Side-chain substitutions in a minibinder against a hemerythrin HHE domain protein

The starting design is a 70-residue minibinder that lays two helices against a hemerythrin HHE cation binding domain-containing protein from Micromonosporaceae. All structures, and the effect of each sequence change, are computed rather than measured.

Target sequence: MVTGPIQQPSTVSPAARPPAARRPLLPGDVPALVRALAVPVREPGWRDALSHRLGPVRHGFAEHVRLTEGPTGLYAELRHQAPRLDRGVRLLTREHALIVAALAALQHAVERPEVAAEELHGRIGELLRALHRHRQRGADLLWEAYQADLGGED

Starting design: MTDEERREELIRMAKARIKELIEAIKASPDLAVELMRDFLRVLKVGRRLKRGDPGVDFKEAQDVIEYPGF

On binder helix 1, Lys15, Ile18, Lys19 and Ile22 cover the target's aromatic pair, Trp143 and Tyr146. On helix 2, Met36, Phe39, Leu40 and Leu43 meet a largely hydrophobic target surface that includes Leu74, Leu78, Leu142 and Leu150. Each variant is made from the best design so far, called the reference, and judged against it.

1. E8Q with F39I is predicted to help binding. On binder helix 2, Phe39 lies against target Leu142 and Tyr146, whereas Ile39 keeps only Leu142; the binder shifts, and its Leu40 also reaches that leucine. The smaller side chain may let the helix settle better. Binder position 8 makes no stable contact in either form, although its contribution cannot be excluded. Both substitutions are carried forward.

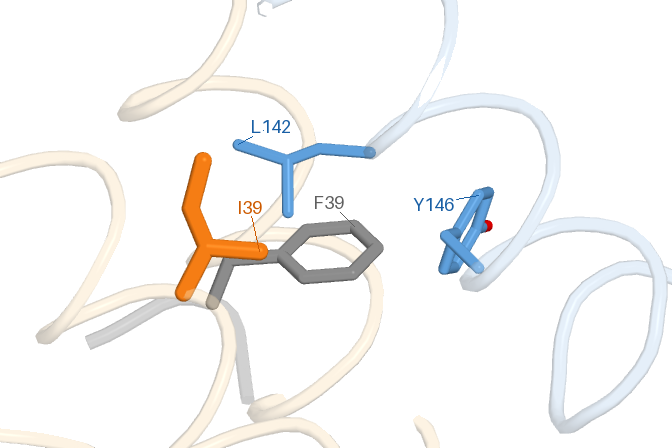
F39I beside target Leu142 and Tyr146, with the old side chain gray, the new one orange and target residues blue. Throughout, dashed lines are the polar contacts of just the one model drawn; the discussion ignores those that don't recur across predictions.

2. The predicted effect of A27E with S28E is a large reduction in binding. In the loop after binder helix 1, Ser28 has a backbone hydrogen bond to target Arg135 that Glu28 lacks, while position 27 stays out of steady contact. The binder moves, perhaps because adjacent negative charges disturb the turn. The reference stands.

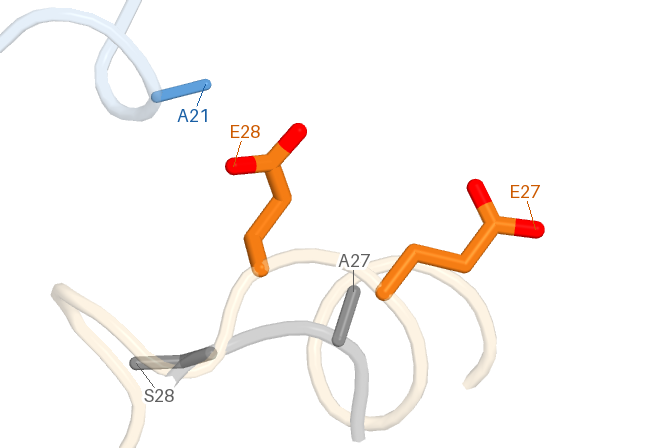
S28E and A27E, shown with target Ala21.

3. There is reason to expect that E34G with L40R makes binding much weaker. Binder Leu40 sits among target Leu74, Glu77, Leu78, Gln81 and Leu142. Arg40 forms a salt bridge with Glu77 and bonds to the backbone of target Thr72, but abandons the leucines. Lost hydrophobic burial is a plausible cause, though Gly34 could also loosen binder helix 2. Neither substitution is kept.

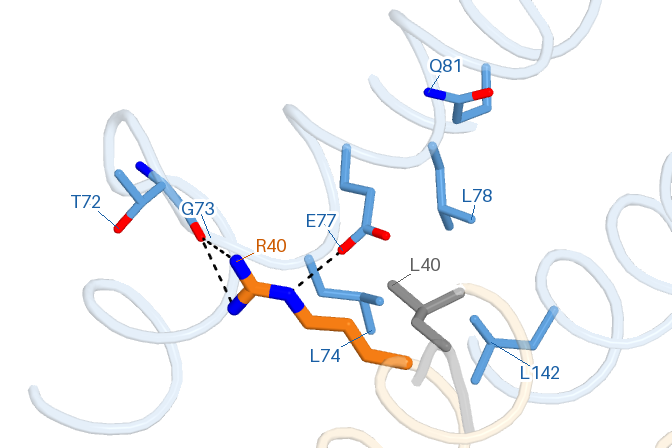
L40R among target Thr72, Leu74, Glu77, Leu78, Gln81 and Leu142.

4. For K15G with I22A, the computed verdict is strongly destabilizing for binding. On binder helix 1, Lys15 rests on target Tyr146 and Leu150 and bonds to the latter's backbone, whereas Gly15 only grazes Tyr146. Binder Ala22 still meets target Trp143, with less surface than isoleucine offers. Thinner packing and a more flexible helix may both contribute, and the pair is dropped.

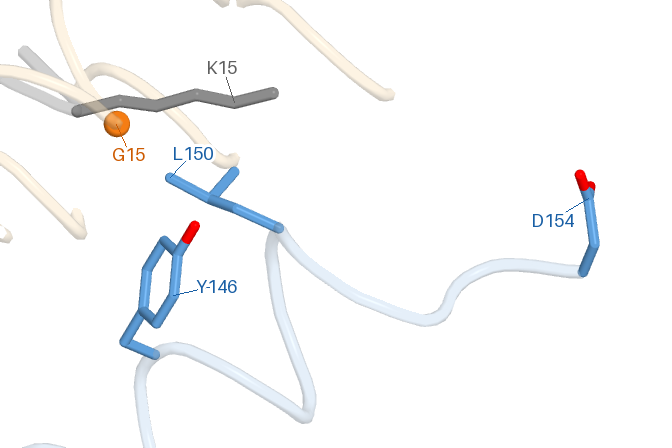
K15G with target Tyr146, Leu150 and Asp154.

5. The combination of K15M and L40A is predicted to hurt binding severely. The variant cannot be placed reliably on the target, so its contacts are unknown. Alanine is probably too short to fill the site of binder Leu40, and methionine lacks the amino group of binder Lys15. The reference is unchanged.

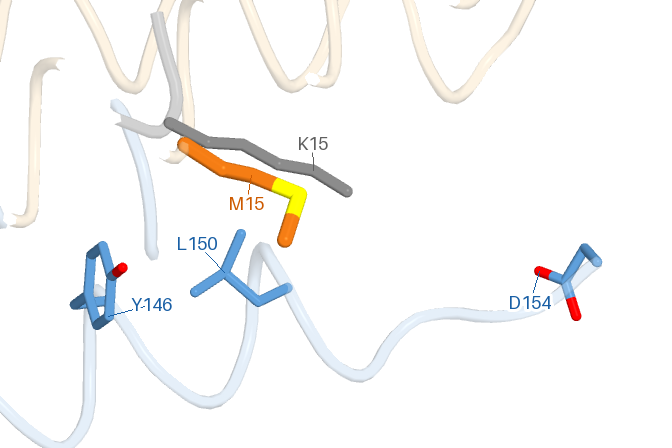
K15M with target Tyr146, Leu150 and Asp154.

6. The variant carrying K26R and E66D is modelled as an improved binder. Near the end of binder helix 1, Arg26 retains lysine's contact with target Ala139 and salt bridge to Asp140, and adds packing and hydrogen bonds with Gln136. The broad guanidinium group plausibly suits this polar patch. Asp66, on binder helix 3, only brushes target Arg17, but its effect is not isolated. This variant becomes the reference.

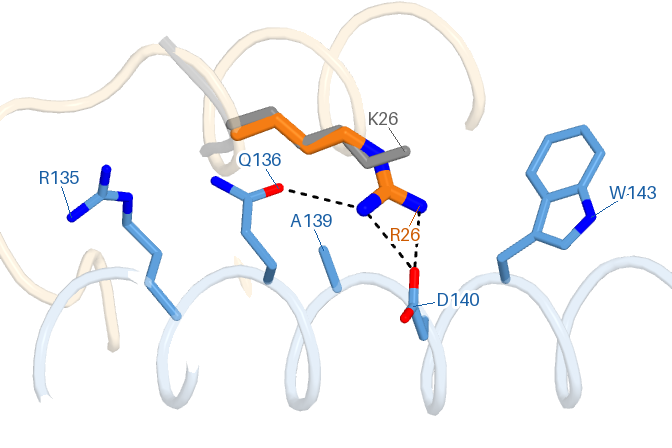
K26R near target Gln136, Ala139 and Asp140.

7. R26I with L40H appears to hurt predicted binding greatly, and no dependable bound arrangement emerges. Isoleucine cannot reproduce the side-chain bonds from binder Arg26 to target Gln136 and Asp140, and histidine brings a polar ring to a position facing target leucines. Either could be responsible, and neither is retained.

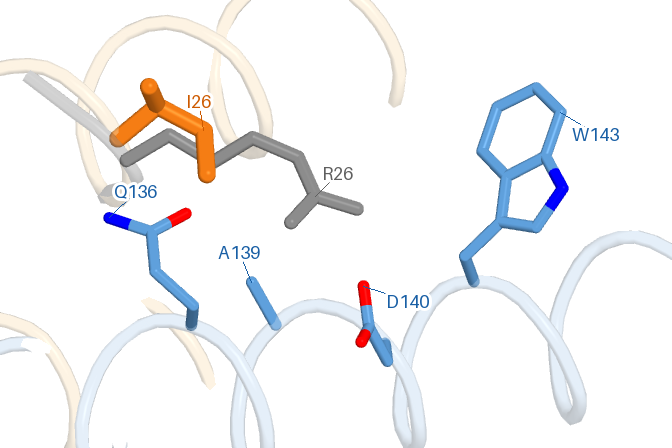
R26I laid onto the earlier design's pose, with target Gln136, Ala139, Asp140 and Trp143.

8. The computed effect of K15A with V33L is a reduction in binding. Binder Ala15 gives up target Tyr146 and Leu150, while Leu33, on helix 2, adds target Glu63 to valine's contact with His64. The binder shifts, and its Arg26 loses a hydrogen bond to target Gln136. These losses apparently outweigh the added packing, and the reference stays.

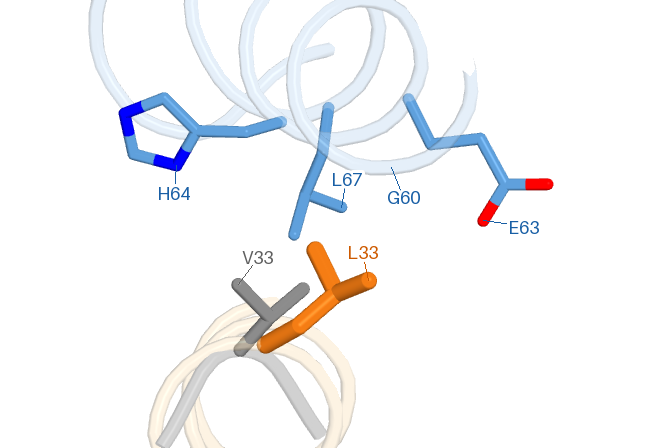
V33L with target Glu63, His64 and Leu67, the old binder laid onto the new pose.

9. There is reason to expect that K50L with D66G makes binding neither stronger nor weaker. On binder helix 2, Leu50 leans on target Leu150 as lysine does, suggesting that this contact needs no charge. Binder Gly66 loses only a marginal approach to target Arg17. The pair is not adopted.

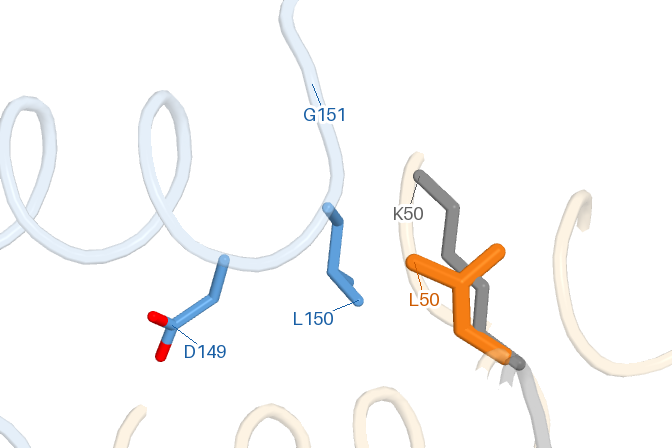
K50L beside target Asp149, Leu150 and Gly151.

10. For I18V with Y67R, the predicted verdict is neutral. The shorter binder Val18 still reaches target Tyr146. In the binder's tail, Arg67 loses tyrosine's packing and hydrogen bond with target Arg17, which suggests that this contact is dispensable. The reference is retained.

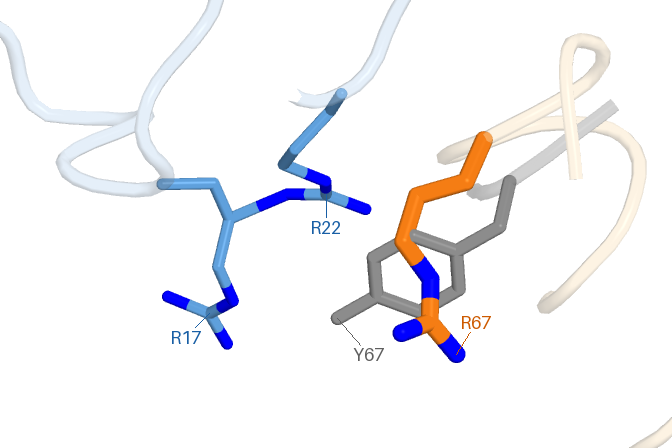
Y67R with target Arg17 and Arg22.

11. The G69Q substitution is computed to be neutral for binding. Gly69, in the binder's tail, has no lasting target contact, and glutamine merely skims target Arg17, probably burying too little to matter. It is not carried forward.

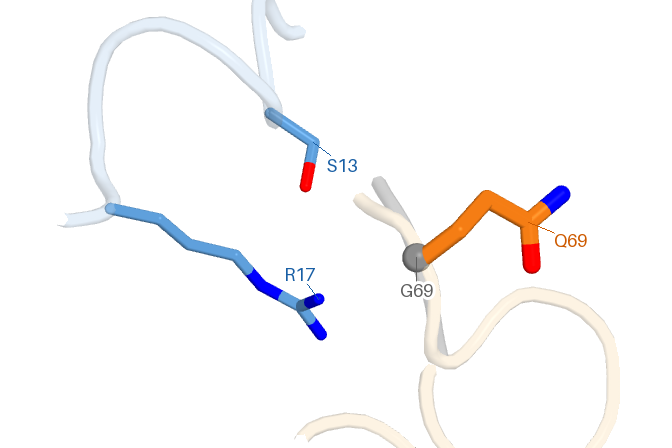
G69Q with target Ser13 and Arg17, the old binder laid onto the new pose.

12. Variant I39V is predicted to be an improved binder. Binder Val39 keeps the contact with target Leu142, binder Ile22 now joins it there, and binder Arg26 gains a backbone hydrogen bond to target Arg135. Removing one methylene group may let helix 1 seat more closely. This variant becomes the reference.

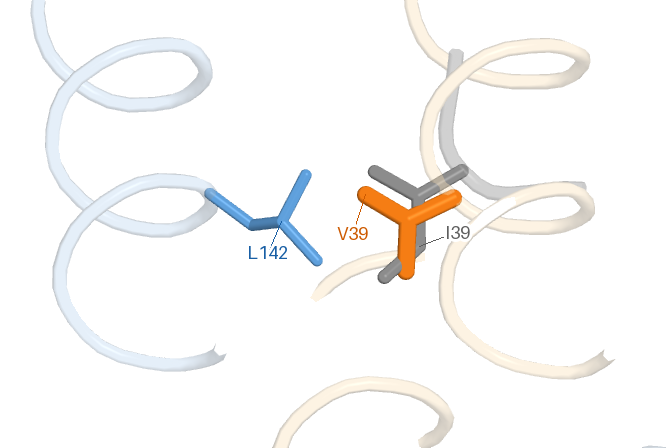
I39V against target Leu142.

13. R26Q with V39M is expected to hurt binding. Binder Gln26 loses arginine's interactions with target Gln136, Ala139 and Asp140, and scarcely reaches Arg135. Binder Met39 still meets target Leu142, but binder Ile22 no longer does. Lost charge and restored bulk are both plausible causes, and neither substitution is kept.

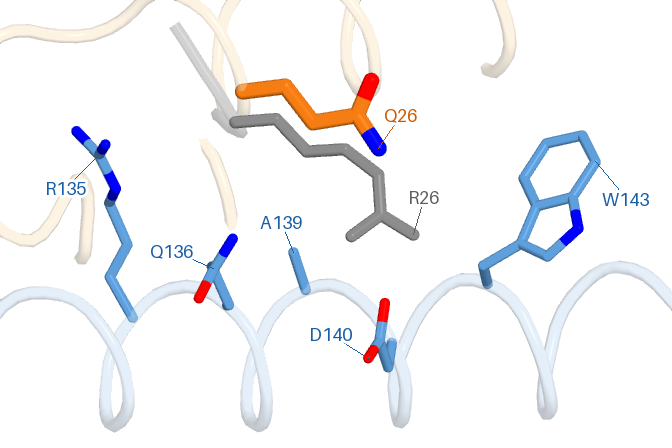
R26Q near target Arg135, Gln136, Ala139 and Asp140.

14. The predicted effect of K15A with L31M is neutral. In the binder's loop, Met31 keeps target His64 and Leu131 and trades Phe61 for His134 and Arg135. With the binder repositioned, its Ala15 loses target Leu150 but contacts Tyr146, Glu153 and Asp154. Binder Lys15 thus seems replaceable in this setting, possibly through compensating contacts. The reference stands.

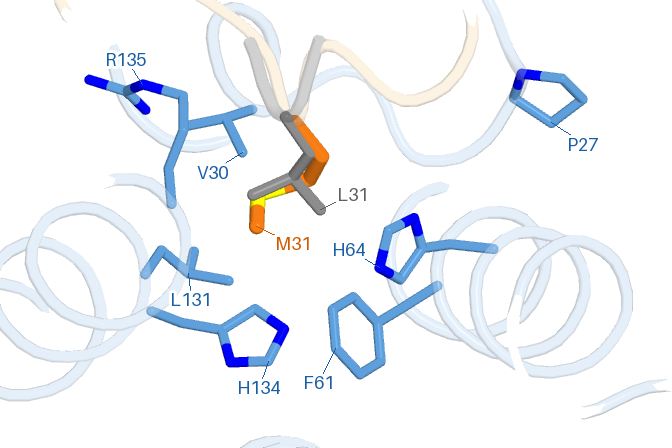
L31M among target Phe61, His64, Leu131, His134 and Arg135.

15. There is reason to expect that R47N with G69T leaves binding about the same. On binder helix 2, Arg47 has a salt bridge to target Asp149 and a hydrogen bond to Gln81; Asn47 instead bonds to the backbone of target Leu150. Binder Lys44 now reaches target Gln81, which may offset the loss, while binder Thr69 only grazes target Arg17. The pair is not adopted.

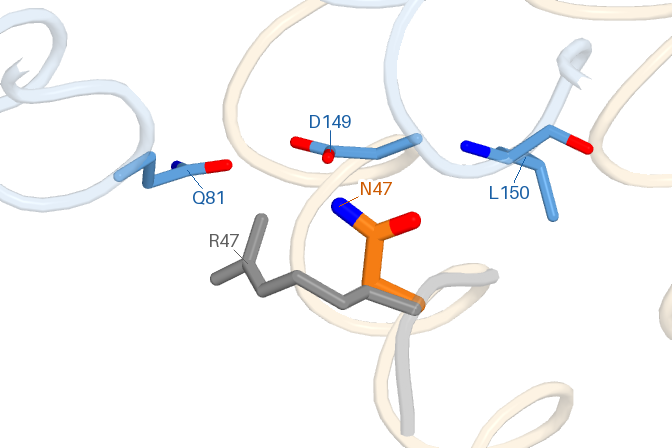
R47N with target Gln81, Asp149 and Leu150.

16. For E34D, the computed verdict is neutral for binding. Glu34, on binder helix 2, lightly touches target Arg17, and Asp34 is similarly tentative with target Arg22 and Arg23. Shortening a peripheral side chain while keeping its charge seems to matter little, and the reference remains.

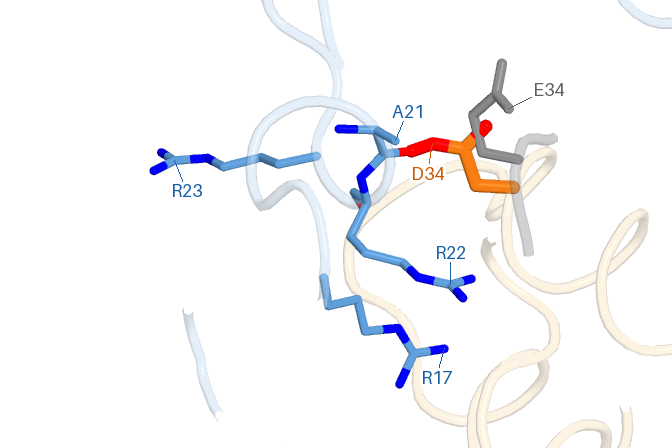
E34D near target Arg17, Arg22 and Arg23.

17. The R47I substitution is predicted to be neutral for binding. Binder Ile47 still lies against target Asp149, but without arginine's salt bridge or its hydrogen bond to target Gln81. Those polar bonds may barely repay the cost of displacing water. The substitution is not kept.

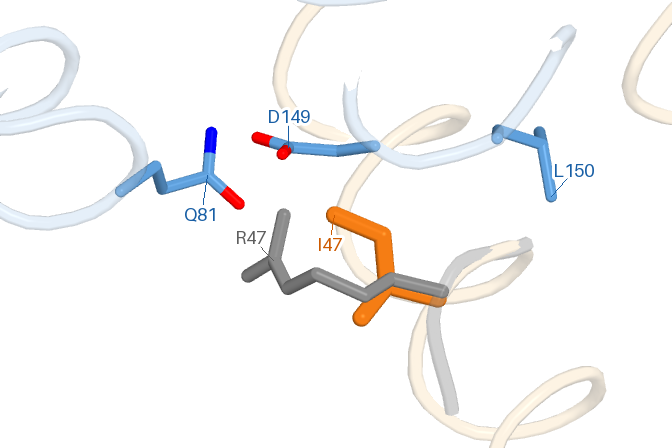
R47I with target Gln81, Asp149 and Leu150.

The best design overall is variant 12, which differs from the start by E8Q, K26R, F39V and E66D. It is predicted to bind far better than the start, through a confidently modelled interface.

Final design: MTDEERRQELIRMAKARIKELIEAIRASPDLAVELMRDVLRVLKVGRRLKRGDPGVDFKEAQDVIDYPGF

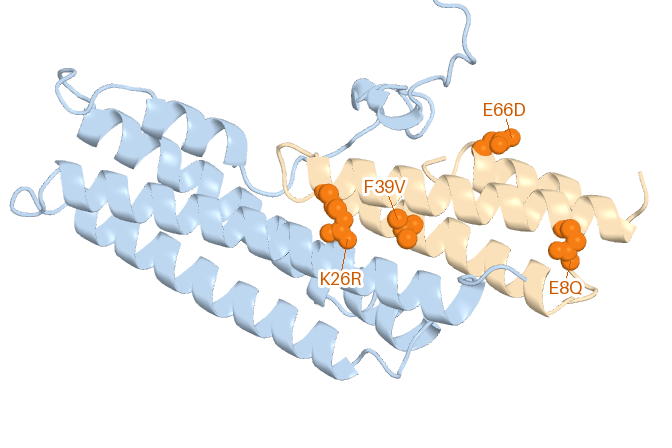
The final complex, with the target pale blue, the binder pale orange and side chains that differ from the start as orange spheres.

The predictions favor a closely fitted hydrophobic core with a polar anchor beside it. On binder helix 2, they favor leucine at position 40 among target Leu74, Leu78 and Leu142, flanked by binder Met36 and Leu43, and a small branched residue at 39, with valine the best tried. On helix 1, they favor aliphatic cover for target Trp143 and Tyr146, with isoleucine at 22 and isoleucine or valine at 18. Arginine is preferred at 26, facing target Gln136 and Asp140. Binder positions 47 and 50 and the tail tolerate the changes tried, while the need for Lys15 appears to depend on context.

The predictions disfavor charged, polar or very small residues at binder position 40, bulk at 39, loss of positive charge at 26, paired glutamates at 27 and 28, and trimming 15 and 22 together. Most of these inferences rest on paired substitutions; the gain from valine over isoleucine at 39 is the only improvement traced to a single change.